Reading the interface between an antibody and DsbE

The target is a DsbE family thiol:disulfide interchange protein from Aeromonas, and the binder is an antibody Fv, a pair of heavy-chain and light-chain variable domains.

Target sequence: LKGVPFVLNVWASWCPNCRAEHPLLAELAGTVPLYGLNYRDKGEAARAWLELAGNPYRAVLADPDGRLALELGVYGTPETYLFDADGTLLTRHTGELTKEVWQRQFAPLLA

Starting antibody: VH: QVQLQQSGPELVRPGASVKMSCKASGYRFLRYFMHWVKQRPGQALEWIGMIDPLNGEITLNQKFRGKATLNVDKSSNTAYMQLSSLTSEDSAVYYCARITTDEAYWGQGTTLTVSS VL: DIQMTQSPASLSASVGETVTITCRASENIRDFLTWYQQKQGKSPQLLVYNANFLAEGVPSRFSGSGSGTQFSLKINSLQPEDFGGYFCQHHFSYPPTFGGGTKLEVK

Structure prediction before any mutation:
Amino acid sequence: LKGVPFVLNVWASWCPNCRAEHPLLAELAGTVPLYGLNYRDKGEAARAWLELAGNPYRAVLADPDGRLALELGVYGTPETYLFDADGTLLTRHTGELTKEVWQRQFAPLLA
Amino acid sequence: QVQLQQSGPELVRPGASVKMSCKASGYRFLRYFMHWVKQRPGQALEWIGMIDPLNGEITLNQKFRGKATLNVDKSSNTAYMQLSSLTSEDSAVYYCARITTDEAYWGQGTTLTVSS
Amino acid sequence: DIQMTQSPASLSASVGETVTITCRASENIRDFLTWYQQKQGKSPQLLVYNANFLAEGVPSRFSGSGSGTQFSLKINSLQPEDFGGYFCQHHFSYPPTFGGGTKLEVK
Repeated sequence: LKGVPFVLNVWASWCPNCRAEHPLLAELAGTVPLYGLNYRDKGEAARAWLELAGNPYRAVLADPDGRLALELGVYGTPETYLFDADGTLLTRHTGELTKEVWQRQFAPLLA
Repeated sequence: QVQLQQSGPELVRPGASVKMSCKASGYRFLRYFMHWVKQRPGQALEWIGMIDPLNGEITLNQKFRGKATLNVDKSSNTAYMQLSSLTSEDSAVYYCARITTDEAYWGQGTTLTVSS
Repeated sequence: DIQMTQSPASLSASVGETVTITCRASENIRDFLTWYQQKQGKSPQLLVYNANFLAEGVPSRFSGSGSGTQFSLKINSLQPEDFGGYFCQHHFSYPPTFGGGTKLEVK
């Protein structure tokens, strides 16, 4: 995972705004390494959603108890985090990720 | 130890603006959101919004659009909230808080009294 | 916005009694429910998160339960320091909202 910048997206199958941003995540998966943290979700429900909508993530970490999210300081879903090649947090966004937010806040840090 | 020290009480006239502060210590300021909450006697608490000190991003309760403005000063580990166009409905105790899923640290509150 | 309806608004009890306070959400909030204690003139203190987990340092006589739309805070064997205010909050969606509170008074 380290050695290149990457994006971590905190999501759940039960989260409407997570579902709403899914098409954008699918677009971004081709341009930046994208990983999912599946927050307080059932594995079966999570897999069902990704099978239906497509899986944009290189890997998905299960976090059924929300323990990993607590260590990151996650407040809710969705949240999107950008890390540099050394694993240092560069920025984050709370709520639905949009093209406007990506272009303004994330894309410049990848250039 | 985590501490959130808020500015002192304010007595202001209707129509004015007020800016209150919340100085954080005992933790990495940029790591956590800072929340603001309004408490009036006899009413439920109201979440005003939160600010991400890392990048200045604000999530605001729509009820407080045009009323509350949130800012941070990274160099002094201080969050600010400005309330504008004050009315008697704005008289309340206002808290800043560092809230995560399993922890919550609240400031001592700033009492605002709007009186003609 | 999701409304939180808390009951009772006021409750009198004696030291040693067991009391239960309830919150109802207007929509399914899963287990995204937090309980706070607030003594008169003081800041809120976290008691329970995710509906049924005790915050660090909270005595085991407190317990939370429920999911979906119905939630309870139970205090077994009340101690003198337990009298004061209690309220719930959800954080399932924005804005998080609070219950109207319960004043627990000594009988």

The site combines a strand running from Leu90 to Thr94, a helix carrying Leu70 and Glu71, and loops presenting Trp14, Arg40 and Tyr75. Numbering is sequential along each chain and follows no antibody scheme. Every structure and outcome here comes from computer modelling, with nothing measured at the bench. Each variant is built on and compared with the incumbent, the best design so far.

Is there any binding penalty from glutamine in place of heavy-chain Asn55? Prediction: yes, a large one. In CDR-H2, the asparagine hydrogen bonds to the target's Thr91 and the backbone of Arg92. Glutamine offers the same amide one carbon farther out, and the antibody no longer docks in any reliable way. There are thus no new contacts to inspect, but the strand may require the shorter reach. The starting design remains the incumbent.

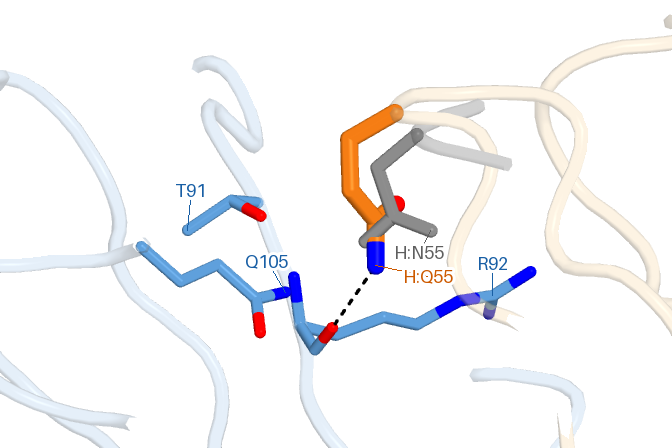
Glutamine in place of heavy-chain Asn55 near Thr91, Arg92 and Gln105, with the old side chain gray, the new one orange and target residues blue. Each close-up shows one of several predicted models, with close polar atoms joined by dashes; the text follows the consensus of the predictions, so the two can differ.

How does aspartate in place of light-chain Asn50 change affinity for the target? Prediction: it probably raises it. This CDR-L2 asparagine rests against the target's Arg40 and hydrogen bonds to it. Aspartate, similar in shape but negatively charged, forms a salt bridge instead, which plausibly accounts for the gain. The mutation is carried forward.

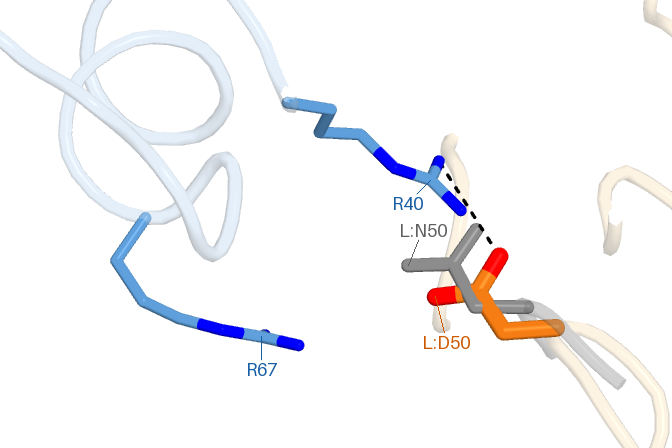
Aspartate in place of light-chain Asn50, with the target's Arg40 and Arg67.

Does tyrosine in place of heavy-chain Phe33 make a stronger binder than the incumbent, or a weaker one? Prediction: a stronger binder. The CDR-H1 phenylalanine lies against the target's Tyr75, Glu79 and Arg92. Tyrosine preserves that packing and adds hydrogen bonds to Glu79 and Thr94, suggesting that this spot has polar partners a bare ring cannot satisfy. This variant becomes the incumbent.

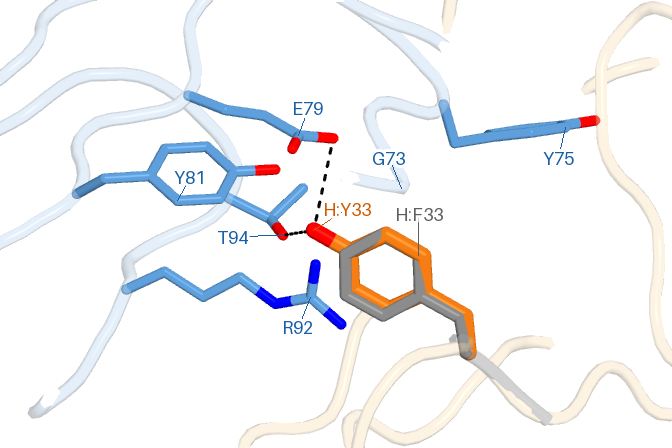
Tyrosine in place of heavy-chain Phe33, with the target's Tyr75, Glu79, Arg92 and Thr94.

Does arginine in place of the new heavy-chain Tyr33 carry a binding penalty? Prediction: none; it's a bonus. Arginine gives up the ring's packing on the target's Tyr75, but keeps the hydrogen bond to Thr94, adds one to the Gly73 backbone and forms a salt bridge with Glu79. These gains apparently outweigh having the target's positively charged Arg92 right alongside. Nearby, heavy-chain Leu30 and Leu54 pick up contacts with Arg92, while heavy-chain Met50 loses touch with Tyr75. The arginine stays.

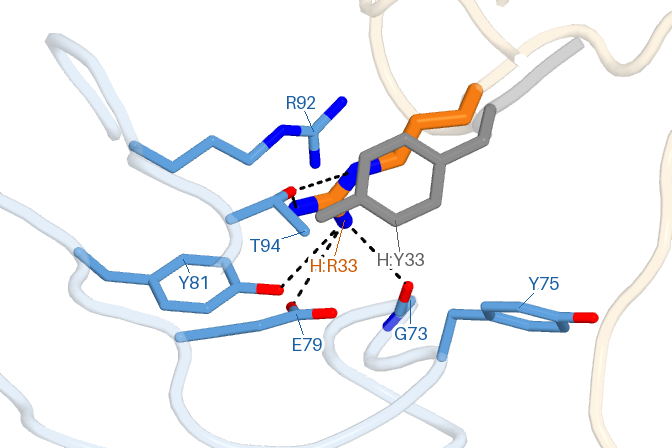
Arginine in place of heavy-chain Tyr33, with the target's Gly73, Tyr75, Glu79, Arg92 and Thr94.

What does tryptophan in place of light-chain Phe32 do to affinity? Prediction: it probably lowers it sharply. In CDR-L1, the phenylalanine nestles against the target's Trp14, Tyr39 and Arg40. Tryptophan keeps these neighbors and also reaches Gly76, while across the interface heavy-chain Leu54 comes away from Arg92. The contacts hardly explain so large a drop, though the bigger ring may disturb how the antibody sits. Phe32 is retained.

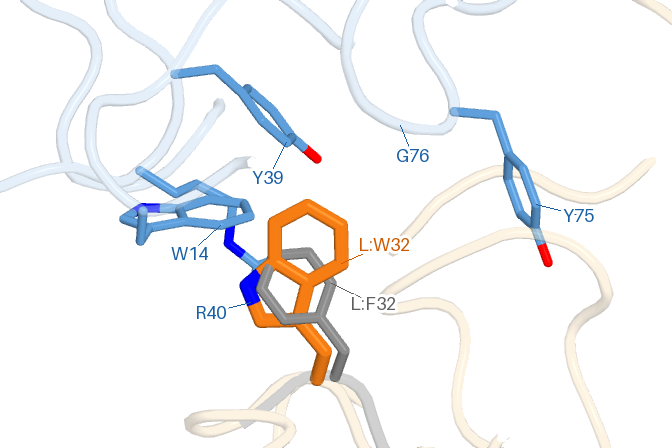
Tryptophan in place of light-chain Phe32, with the target's Trp14, Tyr39, Arg40 and Gly76.

Is binding stronger or weaker with lysine in place of heavy-chain Arg31, leucine in place of heavy-chain Thr101 and asparagine in place of light-chain Asp50? Prediction: stronger. In CDR-H1, lysine preserves the arginine's hydrogen bond to the target's Glu71 backbone and the main-chain bond to Arg92, and also leans on Glu71. In CDR-H3, where threonine only grazes the target, leucine settles against Arg40, Gly66 and Leu70. Restoring asparagine trades the Arg40 salt bridge for a hydrogen bond.

Elsewhere, heavy-chain Met50 regains Tyr75, heavy-chain Thr100 meets Leu70, and light-chain Tyr49 hydrogen bonds to Arg67. Fuller hydrophobic packing is an appealing explanation, but no single mutation can be credited. All three enter the incumbent.

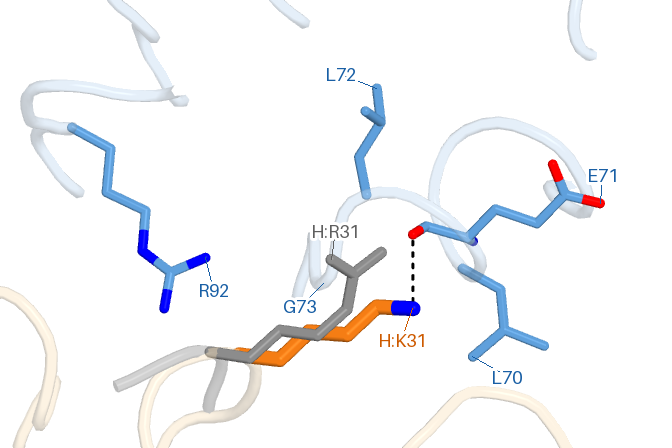
Lysine in place of heavy-chain Arg31, with the target's Leu70, Glu71, Gly73 and Arg92.

Is there a binding penalty from combining phenylalanine in place of heavy-chain Tyr32, asparagine in place of heavy-chain Thr59 and asparagine in place of light-chain Tyr94? Prediction: none, and no bonus either. Either CDR-H1 ring rests on the target's Gly73, and either residue at CDR-H2 position 59 only skims Thr94. In CDR-L3, asparagine loses the tyrosine's contact with Thr94 but stays against Tyr75 and hydrogen bonds to it. Heavy-chain Leu101 sheds some packing, while heavy-chain Lys31 and Arg33 gain some. The effects may be small or may cancel, and none of the mutations is kept.

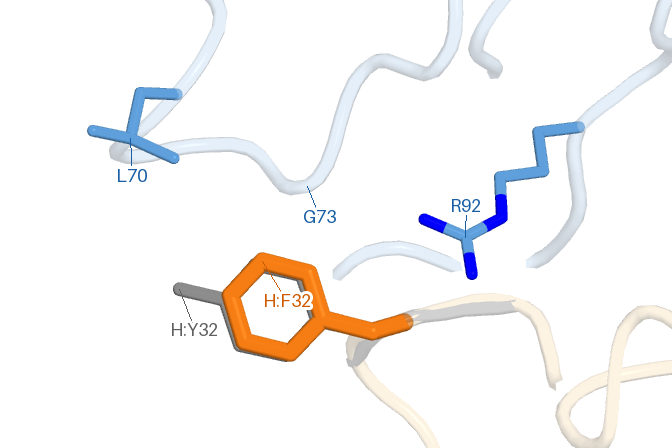
Phenylalanine in place of heavy-chain Tyr32, with the target's Leu70, Gly73 and Arg92.

How does histidine in place of heavy-chain Leu30 affect affinity? Prediction: it probably leaves it unchanged. This CDR-H1 position hydrogen bonds to the target's Arg92 through its backbone, which histidine does too. The side chain seems to contribute little, and leucine stays.

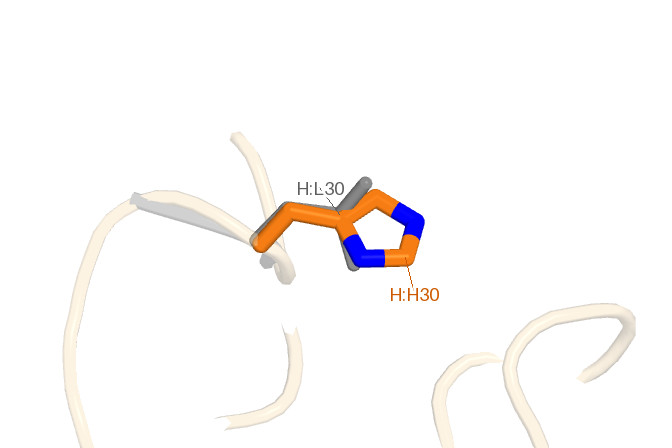
Histidine in place of heavy-chain Leu30, with no target residue near enough to be drawn.

Which better describes the variant with tyrosine in place of light-chain Phe32, a stronger binder or a weaker one? Prediction: a weaker one. The ring still meets the target's Trp14, Tyr39 and Arg40, but its hydroxyl gains no hydrogen bond there. Meanwhile, light-chain Arg30 loses its bond to the Arg40 backbone and light-chain Tyr49 its bond to Arg67. As with tryptophan, extra bulk may unsettle a close fit. The incumbent stands.

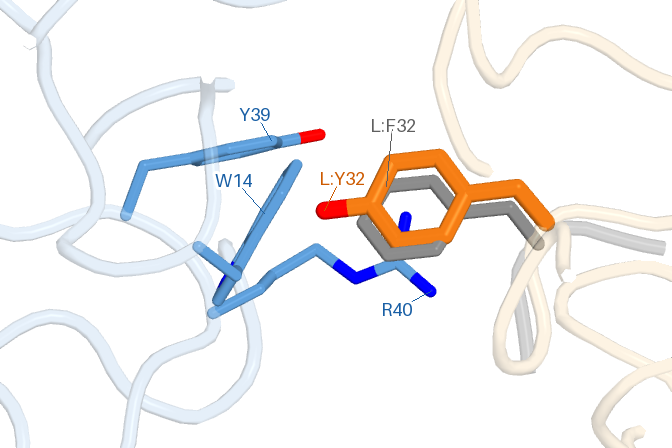
Tyrosine in place of light-chain Phe32, with the target's Trp14, Tyr39 and Arg40.

Does glutamine in place of heavy-chain Glu57 cost any binding? Prediction: no, and it adds none either. The CDR-H2 glutamate lies against the target's His93 and hydrogen bonds to both that residue and the Thr94 backbone. Glutamine keeps the backbone bond and shifts its packing to Thr94, while heavy-chain Asn55 loses its bond to Thr91. Neither the negative charge nor those lost bonds appear essential. Glutamate is retained.

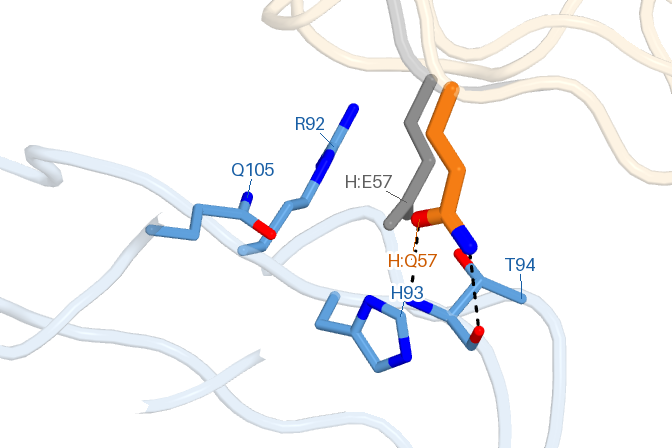
Glutamine in place of heavy-chain Glu57, with the target's Arg92, His93 and Thr94.

How does affinity respond to arginine in place of heavy-chain Lys31, tyrosine in place of heavy-chain Arg33 and glutamine in place of light-chain Phe32? Prediction: it probably falls a long way. Position 31 lets go of the target's Glu71, keeping only its main-chain bond to Arg92. Tyrosine at 33 touches Tyr75 and still bonds to Thr94, but forfeits the Glu79 salt bridge and hydrogen bonds to Gly73 and Tyr81. Glutamine merely brushes Trp14 and Tyr39, where phenylalanine sits snugly. Both chains lose contacts, so the blame cannot be assigned to one mutation. The set is discarded.

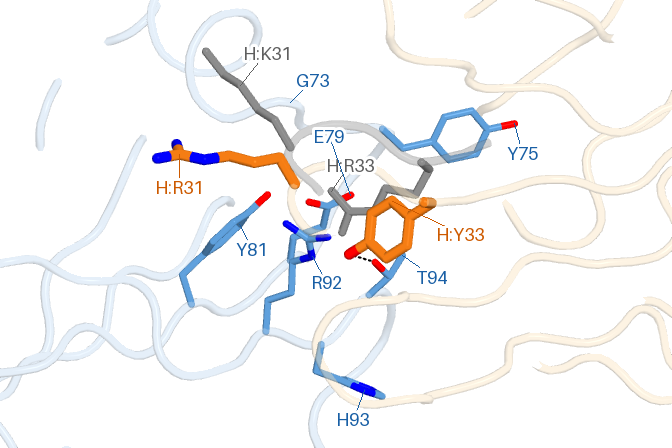
Tyrosine in place of heavy-chain Arg33 and arginine in place of heavy-chain Lys31, with the target's Gly73, Tyr75, Glu79, Tyr81, Arg92 and Thr94.

Does isoleucine in place of heavy-chain Tyr32 give a stronger binder or a weaker one? Prediction: neither; it binds about equally. Tyrosine rests on the target's Gly73, whereas isoleucine makes only glancing contact with Gly73 and Arg92. Heavy-chain Lys31 now meets Gly73, perhaps compensating, though heavy-chain Leu101 slips off Arg40 and Gly66. The ring looks dispensable, but with nothing gained, tyrosine stays.

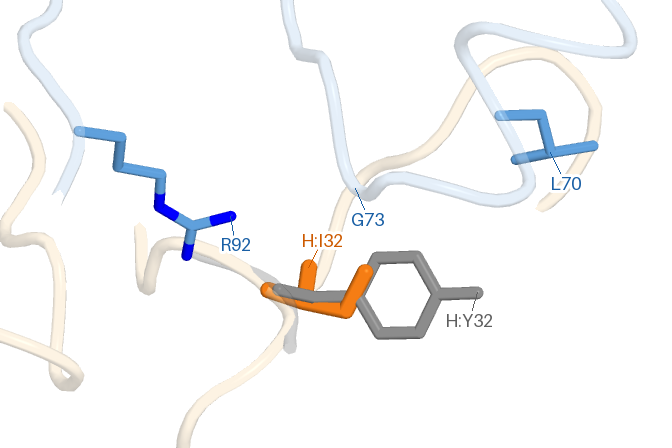
Isoleucine in place of heavy-chain Tyr32, with the target's Leu70, Gly73 and Arg92.

Is there any binding penalty from lysine in place of light-chain Tyr94? Prediction: no penalty, and no bonus. The tyrosine touches the target's Tyr75 and Thr94, and lysine holds on to Tyr75 alone, joined there by heavy-chain Arg33. Together with the earlier asparagine, this suggests that quite different side chains can cover Tyr75. The incumbent is unchanged.

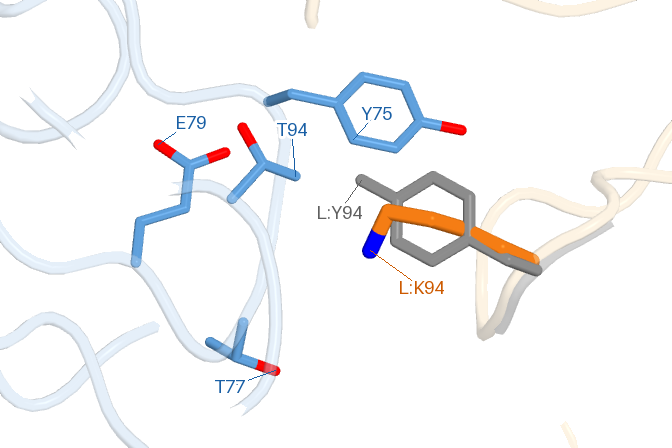
Lysine in place of light-chain Tyr94, with the target's Tyr75, Glu79 and Thr94.

How does threonine in place of heavy-chain Met50 change affinity? Prediction: it probably lowers it. The long, flexible methionine extends from CDR-H2 to the target's Tyr75 and Thr94. Threonine makes no lasting contact with the target, and heavy-chain Leu101 also loses Arg40. The short, branched side chain likely leaves a gap, and methionine is kept.

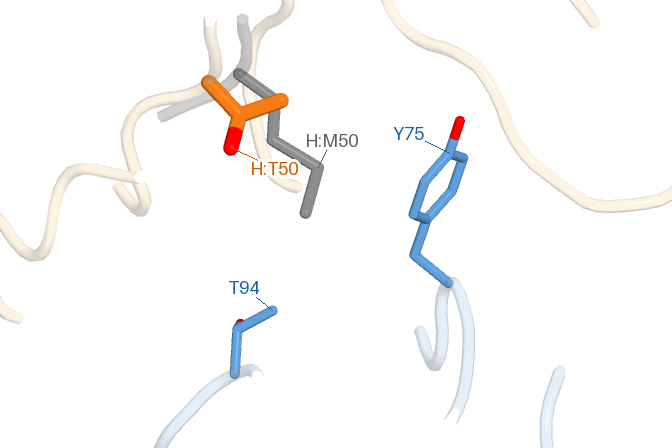
Threonine in place of heavy-chain Met50, with the target's Tyr75 and Thr94.

Is the variant with alanine in place of light-chain His91 a stronger binder or a weaker one? Prediction: neither; the two are comparable. This CDR-L3 histidine only grazes the target's Arg40 and Tyr75, and alanine still grazes Tyr75. Some packing by other antibody residues on Tyr39, Leu70 and Thr94 disappears without evident cost. The histidine seems marginal to the interface, and the mutation is not adopted.

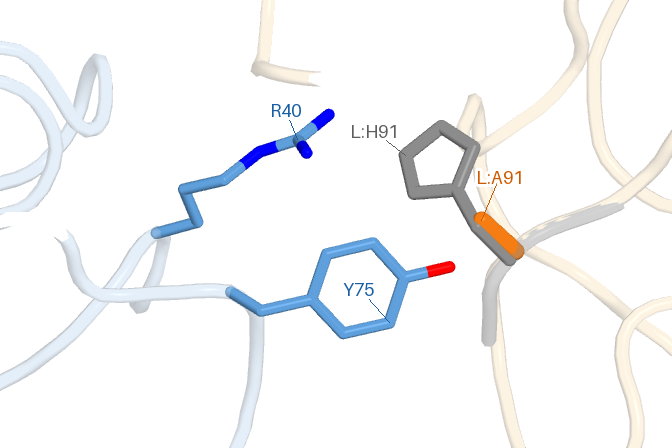
Alanine in place of light-chain His91, with the target's Arg40 and Tyr75.

Does glutamine in place of light-chain Asn50 bring a binding penalty? Prediction: none, nor any bonus. The hydrogen bond to the target's Arg40 gives way to packing against the same residue, and heavy-chain Leu101 loses Leu70. Lengthening an amide seems harmless here, unlike at heavy-chain position 55, perhaps because a flexible arginine is a more forgiving partner than a strand. Asparagine stays.

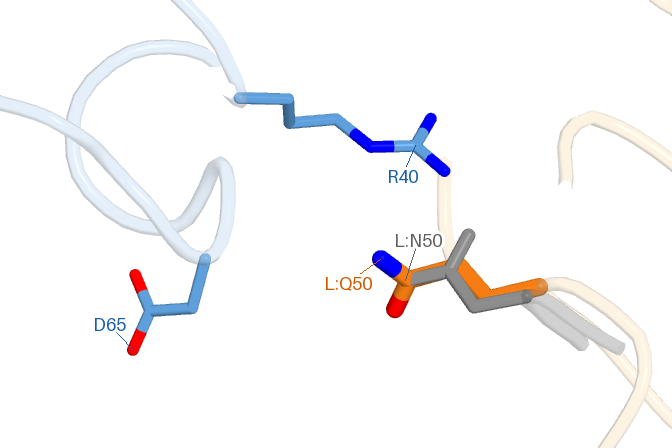
Glutamine in place of light-chain Asn50, with the target's Arg40 and Asp65.

The best design overall is predicted to bind far better than the starting antibody, with a confidently modelled interface. It has lysine in place of Arg31, arginine in place of Phe33 and leucine in place of Thr101, all in the heavy chain. The light chain is back to its original sequence.

Final antibody: VH: QVQLQQSGPELVRPGASVKMSCKASGYRFLKYRMHWVKQRPGQALEWIGMIDPLNGEITLNQKFRGKATLNVDKSSNTAYMQLSSLTSEDSAVYYCARITLDEAYWGQGTTLTVSS VL: DIQMTQSPASLSASVGETVTITCRASENIRDFLTWYQQKQGKSPQLLVYNANFLAEGVPSRFSGSGSGTQFSLKINSLQPEDFGGYFCQHHFSYPPTFGGGTKLEVK

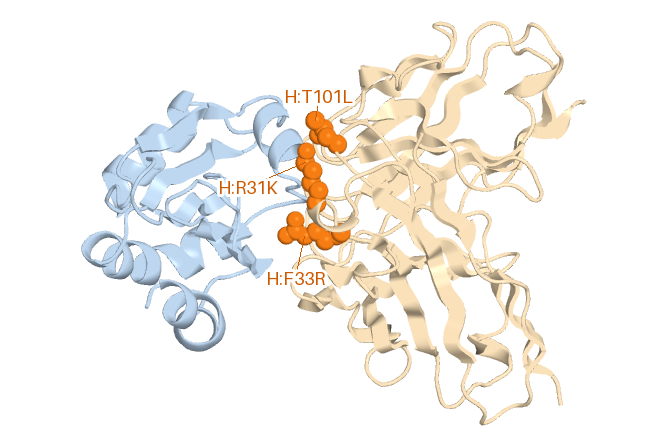
The final complex, with the target pale blue, the antibody pale orange and side chains that differ from the start as orange spheres.

On the heavy chain, the predictions favor a long, positively charged hydrogen bond donor at position 33, facing the target's Glu79: arginine is preferred to tyrosine, and tyrosine to phenylalanine. They also favor asparagine at 55 against the target strand, and a long hydrophobic side chain at 50 against Tyr75 and Thr94. Lysine at 31 and leucine at 101 are supported only as part of a combination. Heavy-chain Asp52 pairs with the target's Arg92 in both the starting and final models, but is untested.

On the light chain, the predictions favor phenylalanine at 32, against the target's Trp14, Tyr39 and Arg40. Aspartate at 50 helps when introduced alone, although the best design does without it. Heavy-chain positions 30, 32 and 57 and light-chain positions 91 and 94 tolerate the substitutions tried. The changes to avoid, by these predictions, are enlarging the ring of light-chain Phe32, lengthening heavy-chain Asn55 and shortening heavy-chain Met50.